How can a protein grip a surface that mixes greasy side chains with polar backbone? This site on a thioesterase superfamily protein from Alphaproteobacteria spans strands, helix and loops, and a binder must cover its nonpolar patches without stranding hydrogen-bonding groups away from water. The structures and binding effects described here are a computer model's presumably sensible estimates, and none has been measured.

The target sequence: MELHASPEGEVRFFELVIPSLTNHYGTLYGANALHLMGKAAFVCAARYARCPVVMAKADSIEFHKPFRLGEIADIRARVVFRGRSSMTVLVEVEAEDPDAGVSDMALSGRFMMVAVNADGVPTPIPNQAKPEEVTT

The starting binder, a nanobody: EVQLVESGGGLVQAGGSLRLSCAASGFTVSGESMGWYRQAPGKQRVVVASIYALDFTYYPDSVKGRFTISRDNAKNTVYLQMNSLKPEDTAVYYCAKIEVTRDGFYYHWGQGTQVTVSS

Predicted complex (target, then binder):
Amino acid sequence: MELHASPEGEVRFFELVIPSLTNHYGTLYGANALHLMGKAAFVCAARYARCPVVMAKADSIEFHKPFRLGEIADIRARVVFRGRSSMTVLVEVEAEDPDAGVSDMALSGRFMMVAVNADGVPTPIPNQAKPEEVTT
Amino acid sequence: EVQLVESGGGLVQAGGSLRLSCAASGFTVSGESMGWYRQAPGKQRVVVASIYALDFTYYPDSVKGRFTISRDNAKNTVYLQMNSLKPEDTAVYYCAKIEVTRDGFYYHWGQGTQVTVSS
Repeated sequence: MELHASPEGEVRFFELVIPSLTNHYGTLYGANALHLMGKAAFVCAARYARCPVVMAKADSIEFHKPFRLGEIADIRARVVFRGRSSMTVLVEVEAEDPDAGVSDMALSGRFMMVAVNADGVPTPIPNQAKPEEVTT
Repeated sequence: EVQLVESGGGLVQAGGSLRLSCAASGFTVSGESMGWYRQAPGKQRVVVASIYALDFTYYPDSVKGRFTISRDNAKNTVYLQMNSLKPEDTAVYYCAKIEVTRDGFYYHWGQGTQVTVSS
């Protein structure tokens, strides 16, 4: 039961910083970076809950350093807290210099995701590992 | 004080389009959870569109592809674009600020605006 045996539920994406994603200084445009983080939070929460989710809040967004053209965005998302219908997803993005193989934290953020039914109303997250067993 | 004032309702023929506006005061719509709901006579108020953090949206199947929620942060206004309208879309439409708490969703409602779709 490989899919259900992963209590961490971490998802990971890689994104190359290309000209269409950058500003006139050659760095990743902030709105595009937030969009990538949001997508990671949605995928993470949707897989964790196995039902539709909405993003109720985006908190503690920190821009540590810009991404440069040609760098790789290494995006990691995991559930760090679970309530009855809610999940806090931590998204961390490292900037990797592919030539040197060195990565540094570039972005982080916390996203409150809420499981909803077809009417958009909060619904209990289906039975999984108990919240107190989900590690940060 | 949170206030929401809907406008743009009226009579429209089936297949037509209408744009509703929700002017907000007492808070900034940017980053807030907002929604459009409707209530037909004798029925419960139900969601037709909602917009959340980072402008991610939700639509029930009955309106998906026909209705679009959006916001203009400079005008502190939320919109509902309704296309391909059907008689069953006839209802009072309400704008809502959705307060997301650990206990659930709580709503601050506007006064509503009537939309009537004739066949």

Numbering runs sequentially along each chain, without an antibody scheme. Each mutant is made from, and compared with, the parent sequence, meaning the best design so far.

Binder Phe105, in the CDR3 loop, rests against target Val114 and Pro122. What comes of changing phenylalanine 105 to tyrosine? Predicted affinity falls sharply. No reliable complex emerges, perhaps because the added hydroxyl is poorly accommodated among nonpolar neighbors.

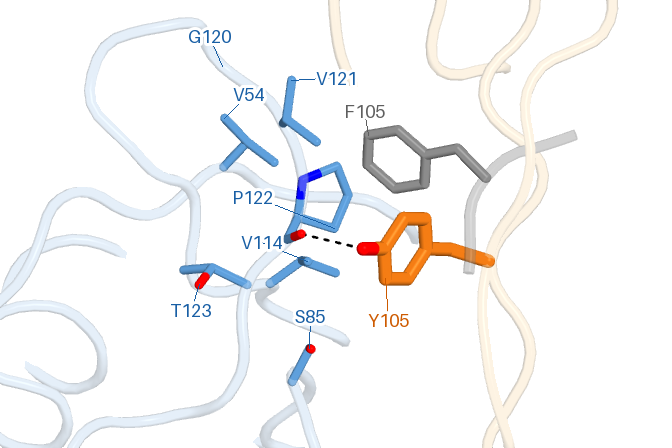
Phenylalanine 105 (gray) to tyrosine (orange), with target residues including Val114 and Pro122 in blue. In every panel, a dashed line is a polar contact in that particular model; some don't hold up in repeat predictions, and the text doesn't count them.

In CDR2, binder Leu54 touches target Met55, Ala58 and Phe111. How does leucine 54 to methionine fare? It comes out behind in the prediction, with its placement uncertain. Methionine is also hydrophobic, so its longer, more flexible shape may be the trouble.

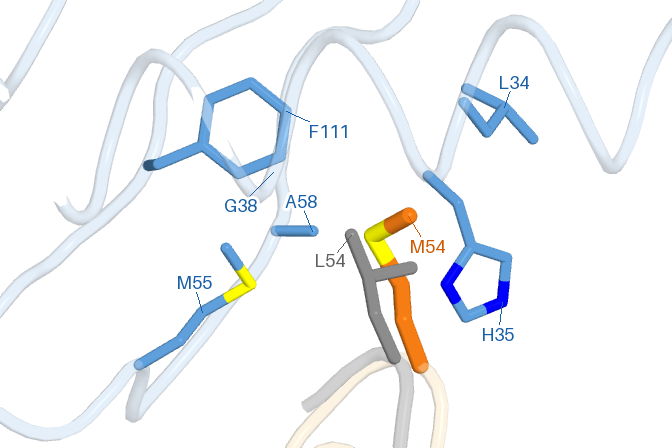
Leucine 54 to methionine, near target Met55, Ala58 and Phe111.

What about glycine 104 to aspartate, at a CDR3 position with no consistent target contact? The edit is predicted to boost binding and joins the parent sequence. Asp104 only grazes target Pro122, while binder Arg102 gains contact with target Phe81 and binder Leu54 loses target Phe111. Replacing flexible glycine may settle the loop into a useful shape.

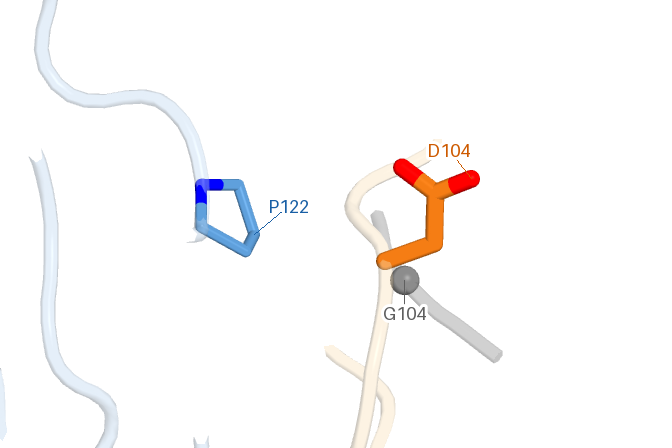
Glycine 104 to aspartate, beside target Pro122.

Binder Leu54 now lies against target Leu34, Met55 and Ala58, with a backbone hydrogen bond to His35. What does leucine 54 to valine do? It brings a large predicted loss, and no dependable binding mode. The shorter valine probably cannot reach across this hydrophobic patch.

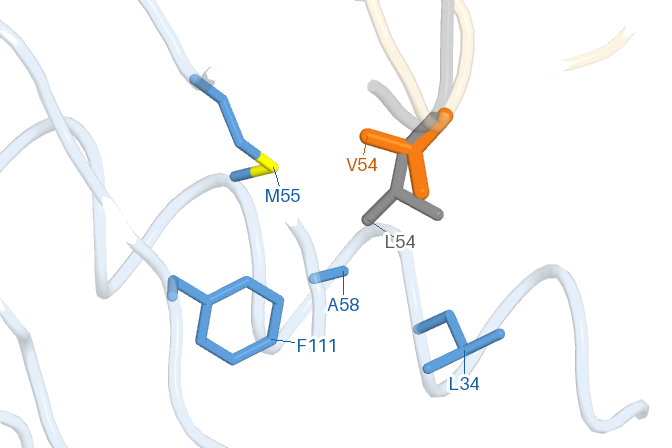
Leucine 54 to valine, overlaid on the parent's pose near target Leu34, Met55 and Ala58.

Tyr52 of CDR2 leans on target Val54. Does tyrosine 52 to phenylalanine help or hurt? It is expected to hurt badly, and the binder's position becomes unclear. Only a hydroxyl is removed, and the contacts do not explain why it matters.

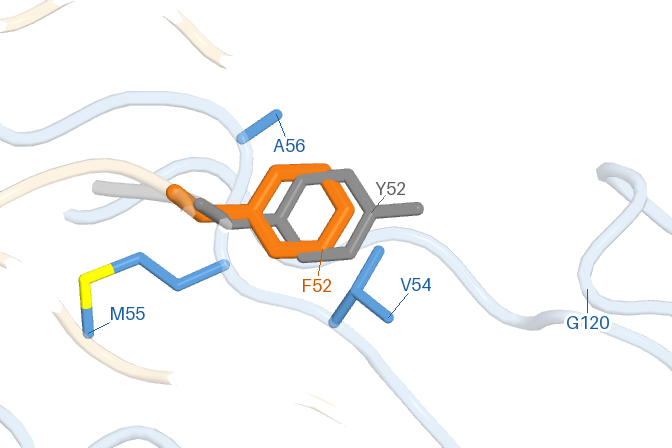
Tyrosine 52 to phenylalanine, with target Val54, Met55 and Ala56.

Near Leu54 and its hydrophobic patch, binder Phe56 covers target Met55 and the helix residues His35, Gly38, Lys39 and Phe42. What if leucine 54 to threonine accompanies phenylalanine 56 to isoleucine? Predicted affinity falls steeply, leaving no trustworthy arrangement. Both CDR2 side chains shrink, which likely loosens packing, but this mutant cannot apportion the blame.

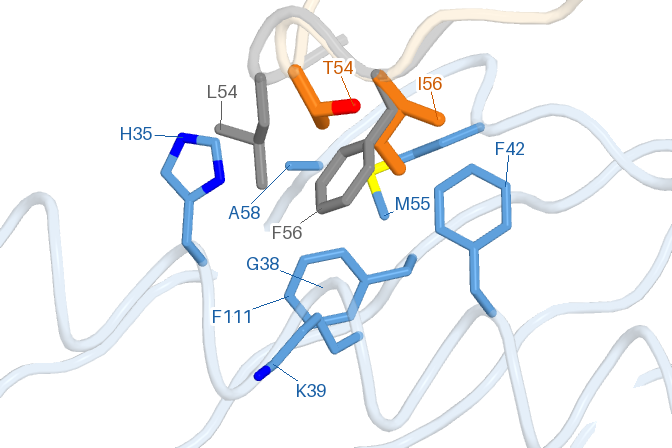
Leucine 54 to threonine and phenylalanine 56 to isoleucine, overlaid on the parent's pose by target His35, Phe42 and Met55.

Ala53 in CDR2 shares a backbone-to-backbone hydrogen bond with target Met55 and nestles against Met55 and Lys57. What follows from alanine 53 to lysine? The edit is predicted to diminish binding greatly. The complex is uncertain, but a long, positive side chain could crowd the backbone pairing or repel target Lys57.

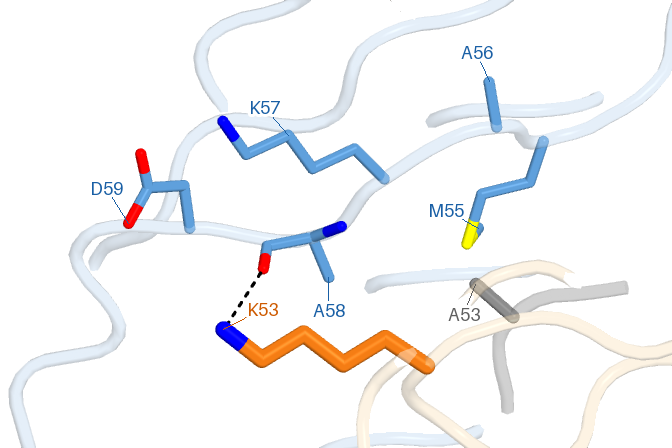
Alanine 53 to lysine, alongside target Met55, Lys57 and Asp59.

Binder Phe105 currently contacts target Val114, Val116 and Pro122. How does phenylalanine 105 to isoleucine compare? It comes out far behind in the prediction and cannot be placed reliably. Together with the tyrosine result, this suggests a preference for a flat, wholly nonpolar ring.

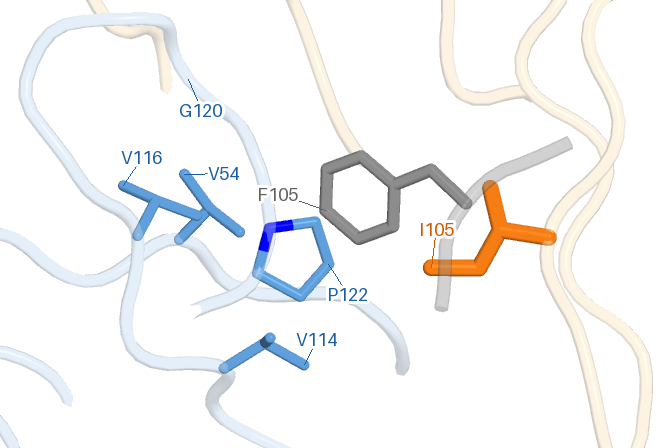
Phenylalanine 105 to isoleucine, overlaid on the parent's pose among target Val114, Val116 and Pro122.

Tyr107 in CDR3 merely brushes target Gly120 and Val121. What is the effect of tyrosine 107 to leucine? The predicted loss is large, with no convincing fit. Such light contacts do not account for it, though the ring might support the binder's own loop.

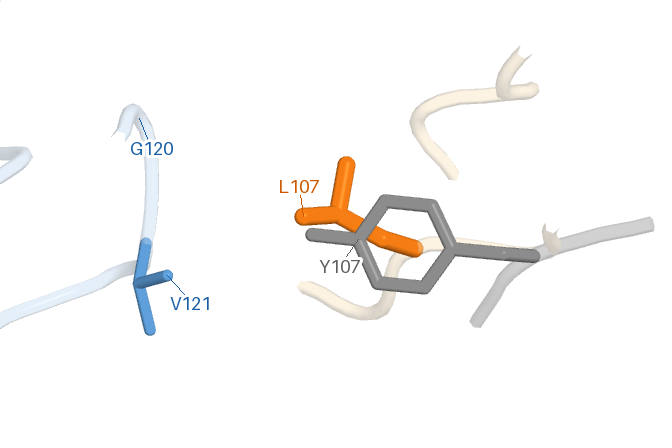
Tyrosine 107 to leucine, near target Gly120 and Val121.

What does leucine 54 to threonine do alone, where the binder meets target Leu34, Met55 and Ala58? Predicted affinity falls a long way, and the binding mode is unresolved. This edit therefore does harm even with binder Phe56 intact, probably because threonine is as short as valine and polar besides.

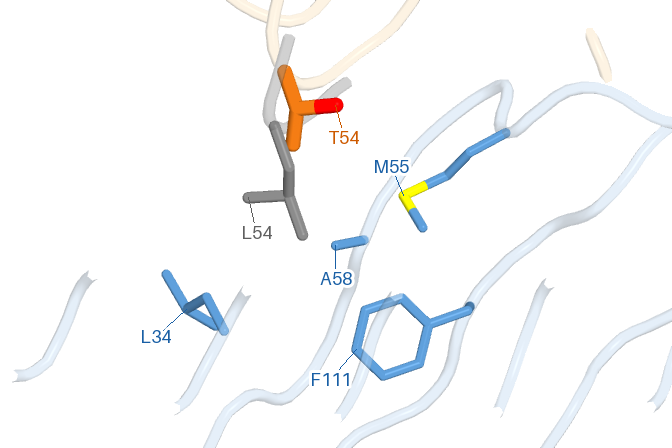
Leucine 54 to threonine, with target Leu34, Met55 and Ala58.

Tyr58 of CDR2 contacts target Val54, Val116 and Gly120 and hydrogen-bonds to the backbone of Asn117 and Ala118. Where does tyrosine 58 to arginine lead? It is expected to hurt. Arg58 only skims target Pro52, Val53, Val54 and Val116, although binder Val100 picks up target Val114. Losing the ring's packing is a plausible cause.

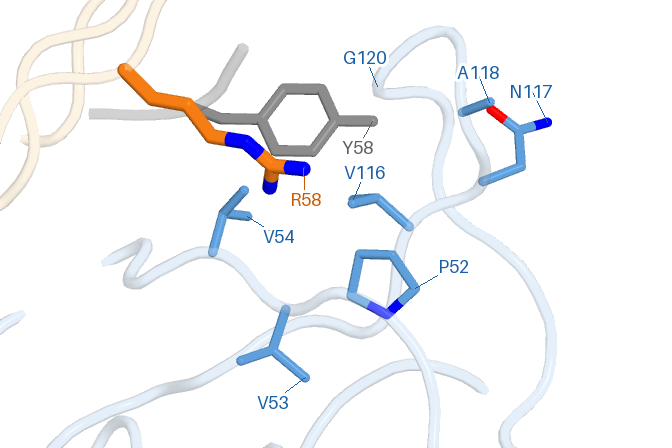
Tyrosine 58 to arginine, amid target Val54, Val116, Asn117 and Ala118.

In CDR1, Ser33 makes glancing contact with target Ala56. What happens with serine 33 to asparagine? Predicted affinity rises strongly, and this mutant becomes the parent sequence. Asn33 hydrogen-bonds to the backbone of Ala56, its longer side chain apparently spanning a gap that serine cannot. Binder Asp103 also gains hydrogen bonds with target Arg84 and Ser85 and packing against Arg84, while binder Tyr58 and Arg102 lose their respective contacts with target Val54 and Phe81.

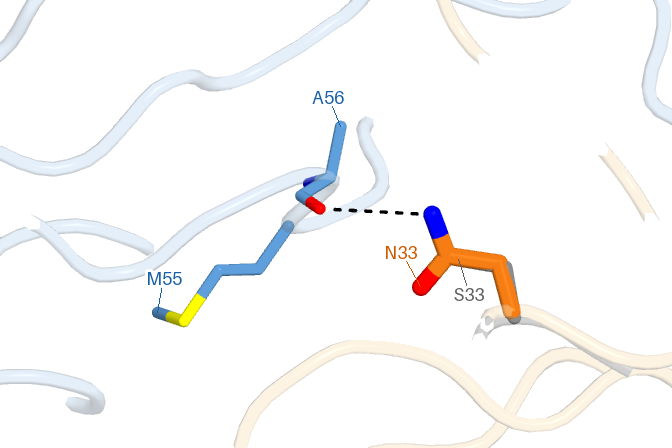
Serine 33 to asparagine, beside target Met55 and Ala56.

Binder Ala53 still pairs with target Met55, and binder Phe105 sits on target Val114, Val116 and Pro122. How do alanine 53 to methionine and phenylalanine 105 to methionine fare together? They are predicted to diminish binding severely, and no clear complex forms. Crowding at 53 and loss of the ring at 105 both fit earlier mutants, so either could be responsible.

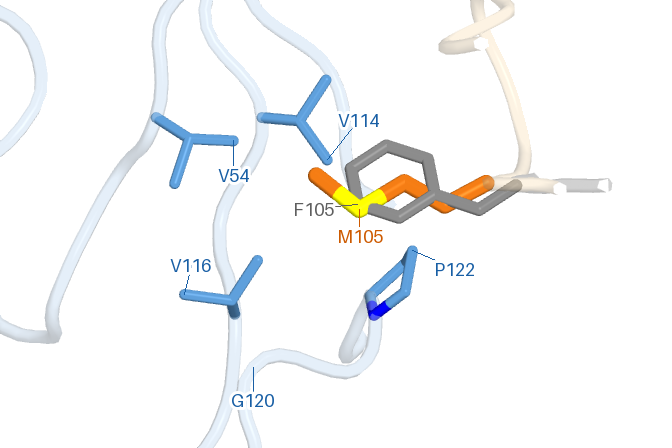
Phenylalanine 105 to methionine, near target Val114, Val116 and Pro122.

Binder Tyr107 now just reaches target Val121. What of tyrosine 107 to arginine? The result is a predicted loss. Arg107 finds no lasting partner, and binder Asp103 loses its hydrogen bonds to target Ser85, although binder Tyr52 gains contact with target Met55. As with leucine, removing the ring may disturb CDR3.

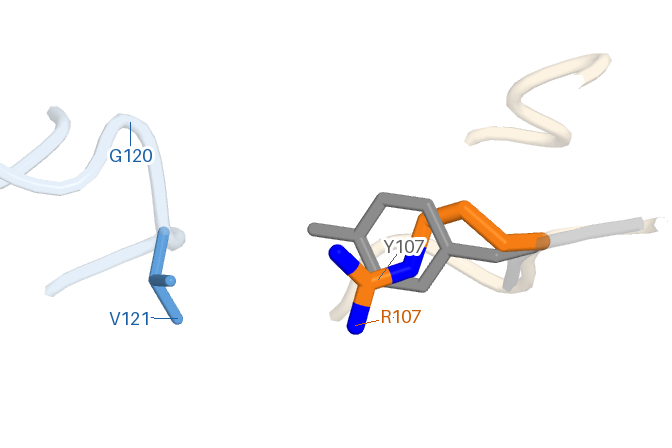
Tyrosine 107 to arginine, with target Gly120 and Val121.

Binder Tyr58 touches target Gly120 and hydrogen-bonds to the Ala118 backbone, while the backbone of Arg102 in CDR3 bonds to target Ser86. What results from tyrosine 58 to phenylalanine with arginine 102 to glycine? The pair comes out ahead in the prediction and is kept. Phe58 lies against target Val54, Val116, Asp119 and Gly120. Gly102 lightly meets target Ser86 and Met112, and binder Val100 loses its contact with Met112. Broader ring packing or a freer loop could explain the gain, but neither edit is tested alone.

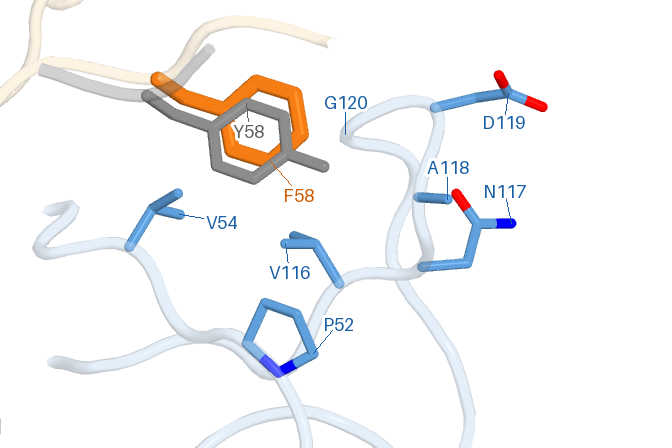
Tyrosine 58 to phenylalanine, among target Val54, Val116, Asp119 and Gly120.

This last mutant is the best overall, far ahead of the start in the prediction and with a confidently modelled interface. It carries serine 33 to asparagine, tyrosine 58 to phenylalanine, arginine 102 to glycine and glycine 104 to aspartate.

Its sequence: EVQLVESGGGLVQAGGSLRLSCAASGFTVSGENMGWYRQAPGKQRVVVASIYALDFTFYPDSVKGRFTISRDNAKNTVYLQMNSLKPEDTAVYYCAKIEVTGDDFYYHWGQGTQVTVSS

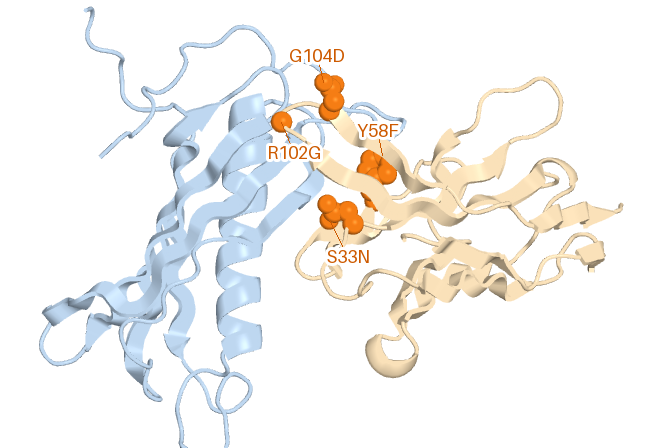
The final complex, with the target pale blue, the binder pale orange and side chains that differ from the start as orange spheres.

The predictions favor a binder with closely fitted nonpolar side chains at its center. A small Ala53 pairs with the backbone of target Met55, Leu54 fills the patch at target Leu34, Met55 and Ala58, and Phe56 covers the target helix. Rings at binder positions 52, 58 and 105 lie over target Val54, Val114, Val116 and Pro122, with tyrosine preferred at 52 and phenylalanine at 105.

Around that center, the favored design adds polar links. Binder Asn33 reaches the backbone of target Ala56, binder Asp103 hydrogen-bonds along target Arg84 to Ser86, and binder Asp104 forms a salt bridge with Arg84. The predictions argue against a long side chain at 53, a shorter or more flexible one at 54, and giving up the rings at 58, 105 or 107. Even one hydroxyl, removed at 52 or added at 105, is expected to cost this interface dearly.